# A nanobody against the tRNA-binding domain of phenylalanine-tRNA ligase

The starting design is a nanobody that sits with all three CDR loops against the tRNA-binding domain of the *Thermotoga maritima* phenylalanine-tRNA ligase beta subunit.

Target: FNVSGEIITARVIERFDHPASEKLIVCKVDTGKRIYTVITADKTVNEGDYVILALEGATLNNGLKIEPREFKGVISEGMLCSLEELGLEEKSDRVYRFPDPVELGVNVV

Starting nanobody: QLQLVESGGGLVQAGGSMRLSCAASRNTFSYAVGWHRQAPGKQRELVAKILEHVTSYADSVKGRFTISRDNTKNTVYLQMNSLKVEDTAVYYCAAEDVDTDDLYWGQGTQVTVSS

Structure prediction before any mutation:
């Protein structure tokens, strides 16, 4: 179990297609204290979803270390996690969504 | 820049299993990585693709093939189960950088399924 860093609850408050990539969407993600811009390939993510956001410096179960990254002119400030990245499933096909609203900004690890 | 090396191909009996590996010279999590195959006399076709944790498959392989990755080893895998003679082909790993659209190919690995 090699998950560490700031990995917190958040809510998607805005979701739109990436202006320059058909593969990506851009989300505005609210942690209760700050709104982050986060890019994901998972087009099933919608406004109002309660998600798990990994911020800069977090290390996920698959060894991925989170850093800000630019994708065709838009900076992604974190990553929306699946349960696979948290080591809670062997394989996930989608970003995790809480079934009910949760308090924002709560560390989940 | 990005280098891809396929391995794991060979001869296998129908009904058998085989795992292909695509070793990359650096992490490919933000690349759209795909396995393609080309049988003799046919056009190259996409078999499976992974971008981040999102996967997709050609209809002909759904339920039998699984694409996965291990970011600690910079490697993408194709697990092939319930192999059929029709799966015989050269399998190529390809990676598309989602930022630059640069496309990189491996040299291919032969998979032969005997009846």
């Amino acid at each position: 179990f090699n998950v560490s860093g700031e990995i917190i609850t958040a809510r998607v408050i805005e979701r739109f297609d990436h202006p320059a990539s058909e593969k990506l969407i851009v989300c505005k993600v609210d942690t209760g204290k700050r709104i982050y811009t986060v890019i994901t390939a998972d087009k099933t993510v919608n406004e109002g979803d309660y998600v798990i956001l990994a911020l800069e410096g977090a290390t996920l179960n698959n060894g991925l270390k989170i850093e800000p990254r630019e994708f065709k002119g838009v900076i992604s400030e974190g990553m929306l996690c699946s349960l696979e990245e948290l080591g809670l499933e062997e394989k996930s096909d989608r970003v995790y969504r809480f079934p009910d609203p949760v308090e924002l900004g709560v560390n989940v690890v | 820049q990005l280098q891809l090396v396929e391995s794991g191909g060979g001869l296998v009996q129908a009904g058998g299993s085989m795992r292909l590996s695509c070793a990359a010279s650096r992490n490919t999590f933000s690349y759209a990585v795909g396995w393609h195959r080309q049988a003799p006399g046919k056009q190259r076709e996409l078999v499976a693709k992974i971008l981040e944790h999102v996967t997709s498959y050609a209809d002909s392989v759904k339920g039998r093939f699984t694409i996965s990755r291990d970011n600690t080893k910079n490697t993408v895998y194709l697990q092939m189960n319930s192999l059929k003679v029709e799966d015989t082909a050269v399998y190529y790993c390809a990676a598309e950088d989602v930022d630059t659209d640069d496309l990189y190919w491996g040299q291919g690995t032969q998979v032969t399924v005997s009846s």

Numbering is sequential along each chain, not by an antibody scheme. In CDR1, F29 rests on target L64 and M79, S30 meets target R69 and F71, and A32 touches target K23. CDR2 residues L51 to V54 cover target K23, A41 and D42 and reach S82, D93 and R94. In CDR3, V98 and D99 lie against target F71, while E96 and D101 form salt bridges with target K23 and K72, respectively.

All structures and binding changes are computed, with no confirmation by measurement. Each mutant is made from the running best and compared with it.

## S30->D

S30->D is predicted to be beneficial. Serine's hydrogen bond to target R69 becomes a salt bridge, and contact with target F71 remains. A carboxylate plausibly suits the positive arginine better than a hydroxyl does. D30 is carried forward.

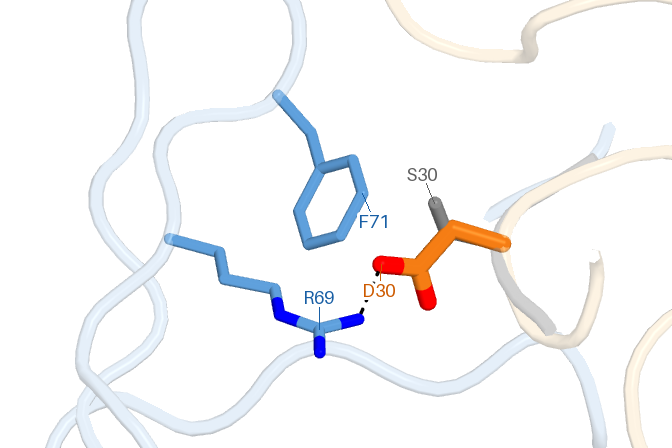
S30->D beside target R69 and F71, with the old side chain gray, the new one orange and target residues blue. In every panel, a dashed line is a polar contact in that particular model; some don't hold up in repeat predictions, and the text doesn't count them.

## L51->N

L51->N gives a far poorer predicted binder. Leucine lies against target K23 and A41, and a polar amide may be ill suited to their hydrocarbon surfaces. The mutant cannot be placed reliably, so its contacts are unknown.

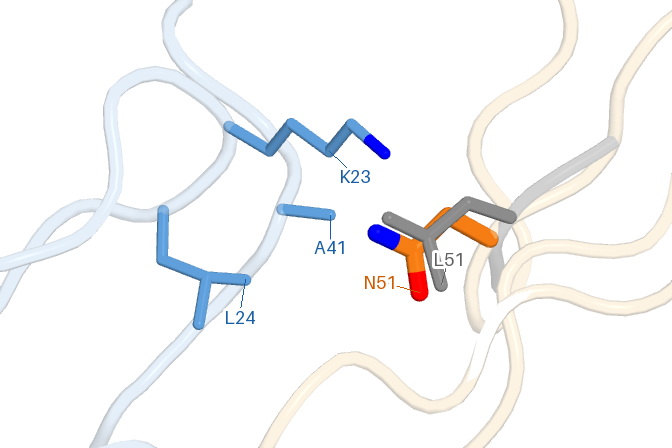
L51->N with target K23, L24 and A41.

## A32->E

By the score, A32->E is far superior. Alanine merely touches target K23, whereas glutamate keeps that contact and adds a salt bridge. Although already paired with binder E96, this lysine apparently welcomes more negative charge. E32 joins the running best.

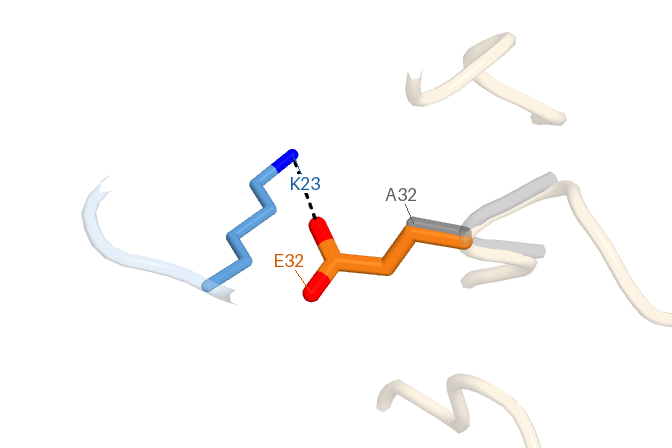
A32->E beside target K23.

## V98->Q

V98->Q makes a better predicted binder and is retained. Both side chains rest on target F71, so the local contact does not explain the gain. Elsewhere, binder D99 now touches target E70, and the nanobody's own R69 gains a backbone hydrogen bond with target K91, suggesting a small shift in seating.

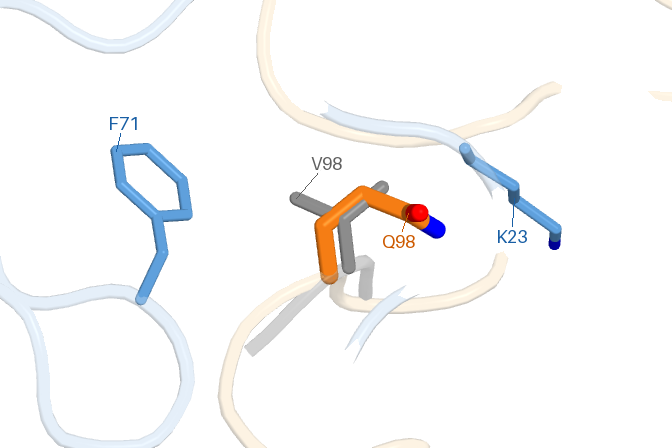
V98->Q with target K23 and F71.

## Q98->F

Q98->F is predicted to be strongly deleterious. The new ring meets target K23 instead of F71. Binder D99 also loses target F71, and the framework bond to target K91 disappears. The rigid bulk may push CDR3 off its aromatic support.

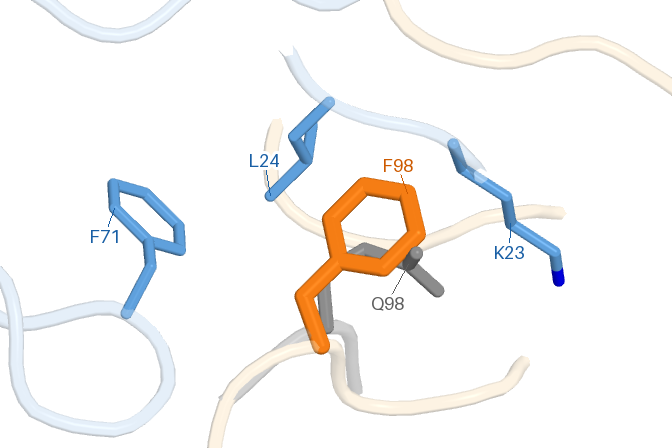
Q98->F with target K23, L24 and F71.

## E52->L

The E52->L mutant is inferior by the score. In the running best, E52 lies against target T40 and A41, hydrogen-bonding to T40 and the A41 backbone. Leucine keeps only the packing on T40, and neighbouring binder H53 rearranges. The lost polar bonds are a likely cause.

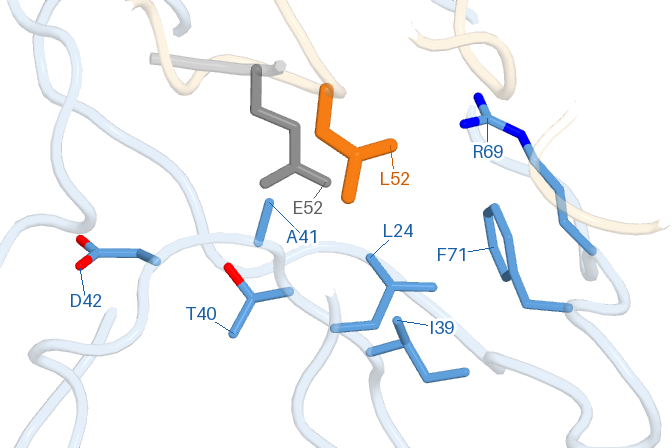
E52->L amid target L24, I39 to D42, R69 and F71.

## E52->K

E52->K yields a much poorer predicted binder. No dependable model of its complex emerges. Lysine reverses the charge and cannot accept hydrogen bonds as glutamate can at target T40 and A41, but this explanation is tentative.

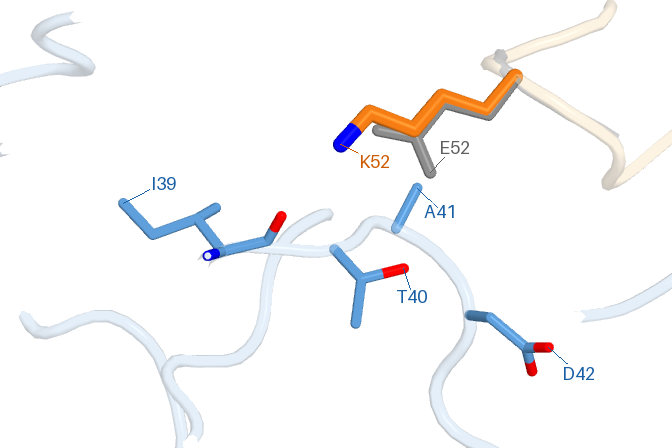
E52->K laid onto the earlier design's pose, near target I39 to D42.

## H53->T

The prediction for H53->T is deleterious. Histidine hydrogen-bonds to target S82, E85 and the S92 backbone, and touches E84 and D93. Threonine keeps the backbone bond and touches target R94, but seems too short to span the helix and loop. Binder L51 and E52 also lose contacts.

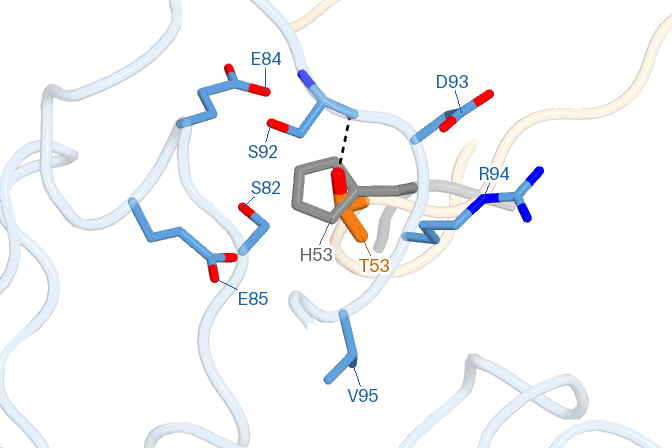
H53->T among target S82, E84, E85 and S92 to V95.

## D30->S

The reversion D30->S is predicted to be neutral. The salt bridge to target R69 becomes a hydrogen bond again, with target F71 still in contact. Aspartate's earlier advantage may matter less with binder E32 and Q98 present. The running best keeps D30.

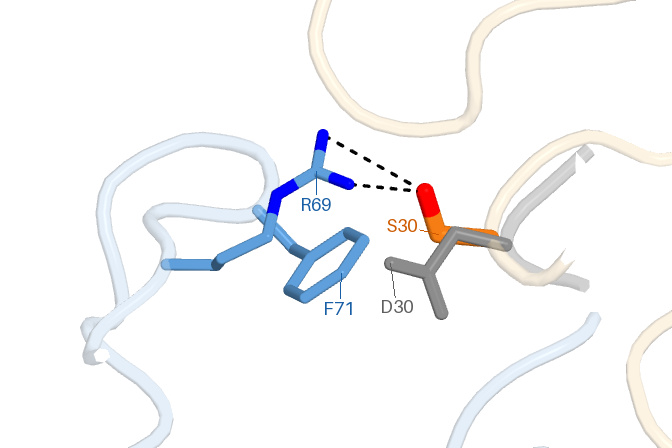
D30->S beside target R69 and F71.

## D99->G

D99->G leaves predicted binding about unchanged. Aspartate lies against target E70 and F71 and bonds to the K72 backbone, while glycine hardly reaches them. Those contacts may be worth little, or a new bond from binder N27 to the target N62 backbone may compensate. D99 stays.

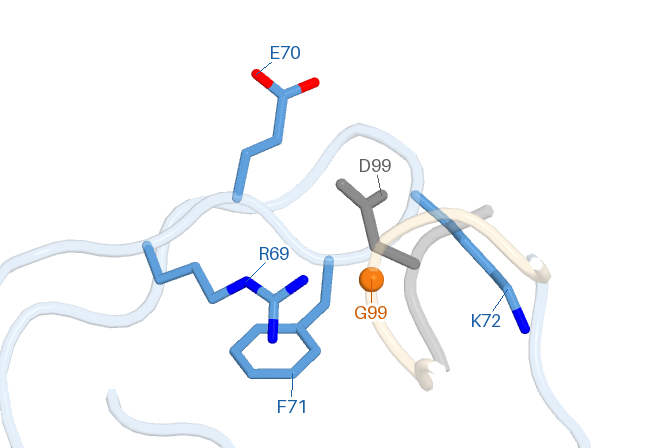
D99->G along target R69 to K72.

## L51->V

L51->V is far inferior by the score. Valine still touches target A41 but loses K23. Since both side chains are hydrophobic, the penalty probably reflects valine's shorter reach and its branching close to the backbone.

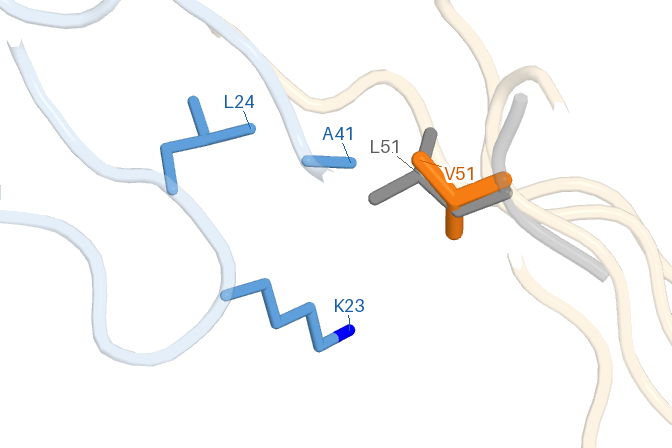
L51->V with target K23, L24 and A41.

## D99->N

D99->N is neutral in the prediction and is not adopted. Asparagine preserves the packing on target E70 and F71 and the bond to the K72 backbone, adding one to the E70 backbone. Together with glycine, it suggests that charge is dispensable here.

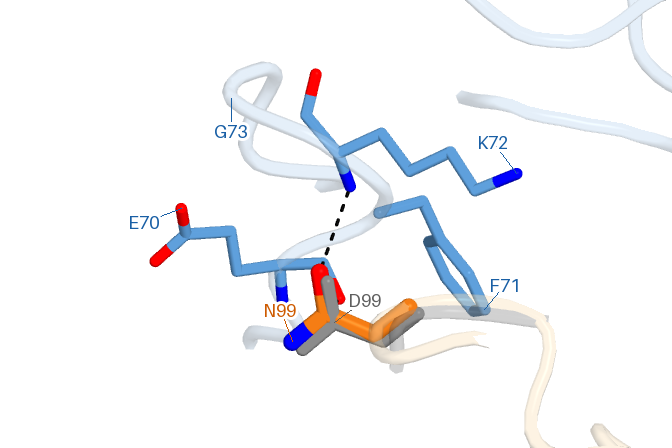
D99->N along target E70 to G73.

## H53->S

H53->S produces a poorer predicted binder. Serine only grazes target S82, E85 and S92, to which histidine hydrogen-bonds, and binder E52 loses its bond to target T40. As with threonine, a small hydroxyl side chain appears unable to fill the site.

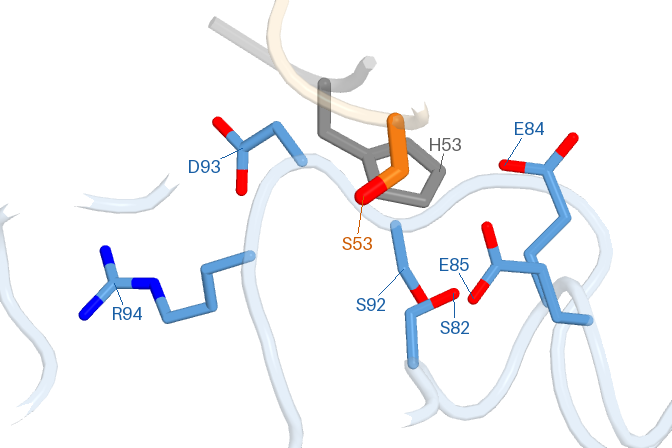
H53->S among target S82, E84, E85 and S92 to R94.

## D101->Q

D101->Q is predicted to be deleterious. Glutamine still touches target K72, but the salt bridge is gone. The framework bond to target K91 goes too, yet neutral mutants also lose it, making charge the likelier cause.

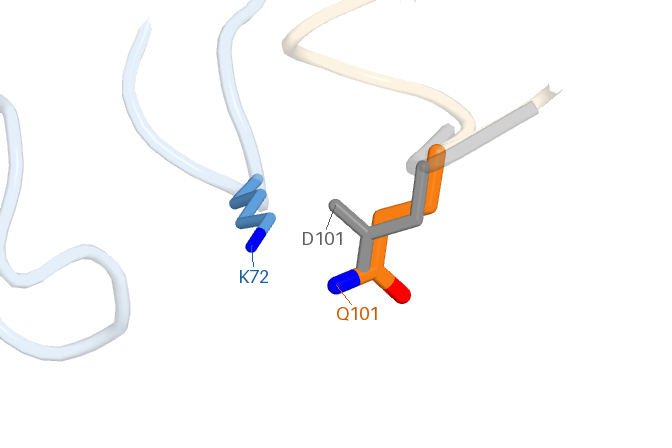
D101->Q beside target K72.

## L51->M

The score rates L51->M inferior. Like valine, methionine keeps target A41 and loses K23, though at a smaller cost. Its flexible, unbranched chain may only partly reproduce leucine's shape.

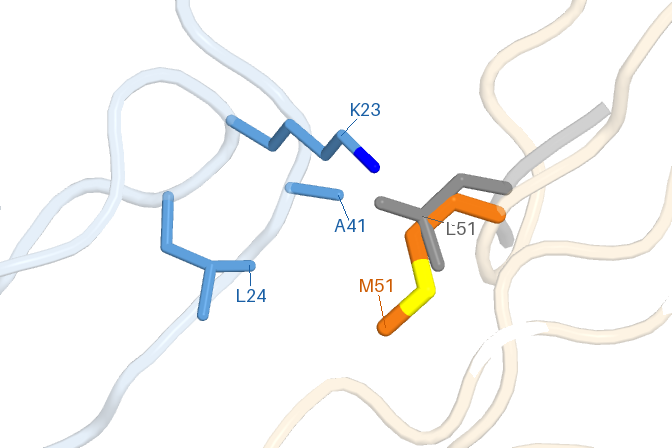
L51->M with target K23, L24 and A41.

## E52->R

The E52->R mutant is a poorer predicted binder. Arginine bonds to the backbone of target I39 but gives up glutamate's contacts with T40 and A41, while binder H53 loses some packing. The new bond apparently cannot repay these losses.

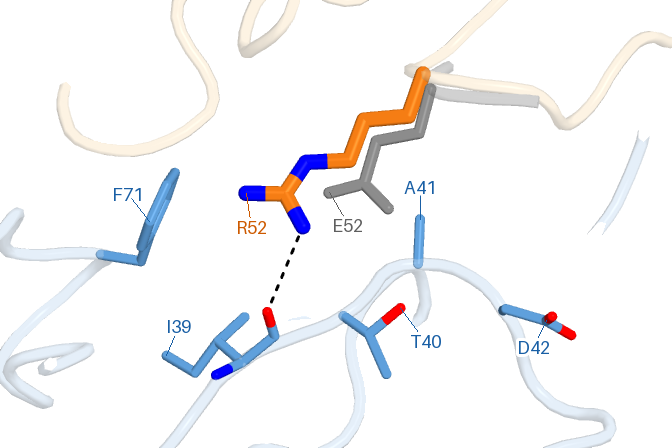
E52->R near target I39 to D42 and F71.

## E52->W

E52->W is also predicted to be deleterious. Tryptophan spreads across target L24, I39, T40, A41 and F71 without glutamate's hydrogen bonds. Binder L51 loses target K23, and binder H53 loses its bond to target S82. Broader packing seems a poor trade for these specific contacts.

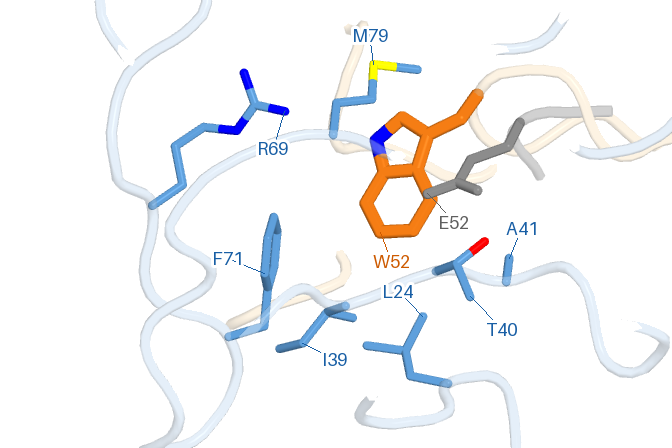
E52->W amid target L24, I39 to A41, R69, F71 and M79.

## S30->D, A32->E and V98->Q together

The best design overall carries these three substitutions. It is a far better predicted binder than the start, and its interface is modelled with moderate confidence.

Final nanobody: QLQLVESGGGLVQAGGSMRLSCAASRNTFDYEVGWHRQAPGKQRELVAKILEHVTSYADSVKGRFTISRDNTKNTVYLQMNSLKVEDTAVYYCAAEDQDTDDLYWGQGTQVTVSS

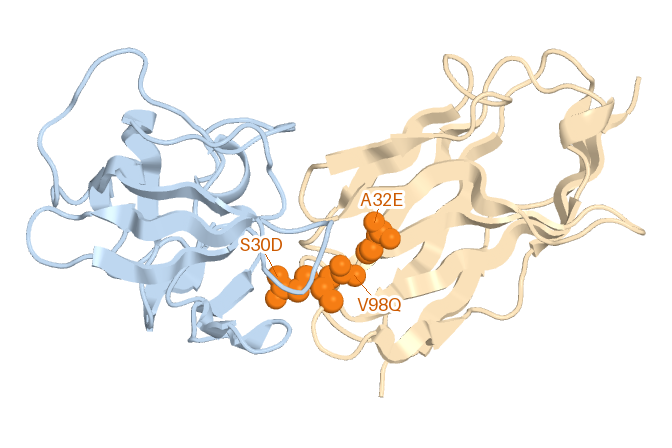
The final complex, with the target pale blue, the nanobody pale orange and the side chains from S30->D, A32->E and V98->Q as orange spheres.

## What the target wants

The predictions favor acidic side chains facing the target's lysines: E32 alongside E96 at target K23, and D101 at target K72. E32 brings the largest predicted gain, while E96 is untested. At binder position 30, facing target R69, aspartate helps initially, but serine does about as well in the final background.

In CDR2, they favor a precise fit: leucine at 51 against target K23 and A41, glutamate at 52 to hydrogen-bond with target T40 and A41, and histidine at 53 to span target S82, E85 and S92. Beside target F71, glutamine is preferred at binder position 98, while 99 tolerates glycine or asparagine.

They disfavor shortening or reshaping binder L51, hydrophobic or positive residues at 52, small hydroxyl residues at 53, phenylalanine at 98, and removing the charge at 101.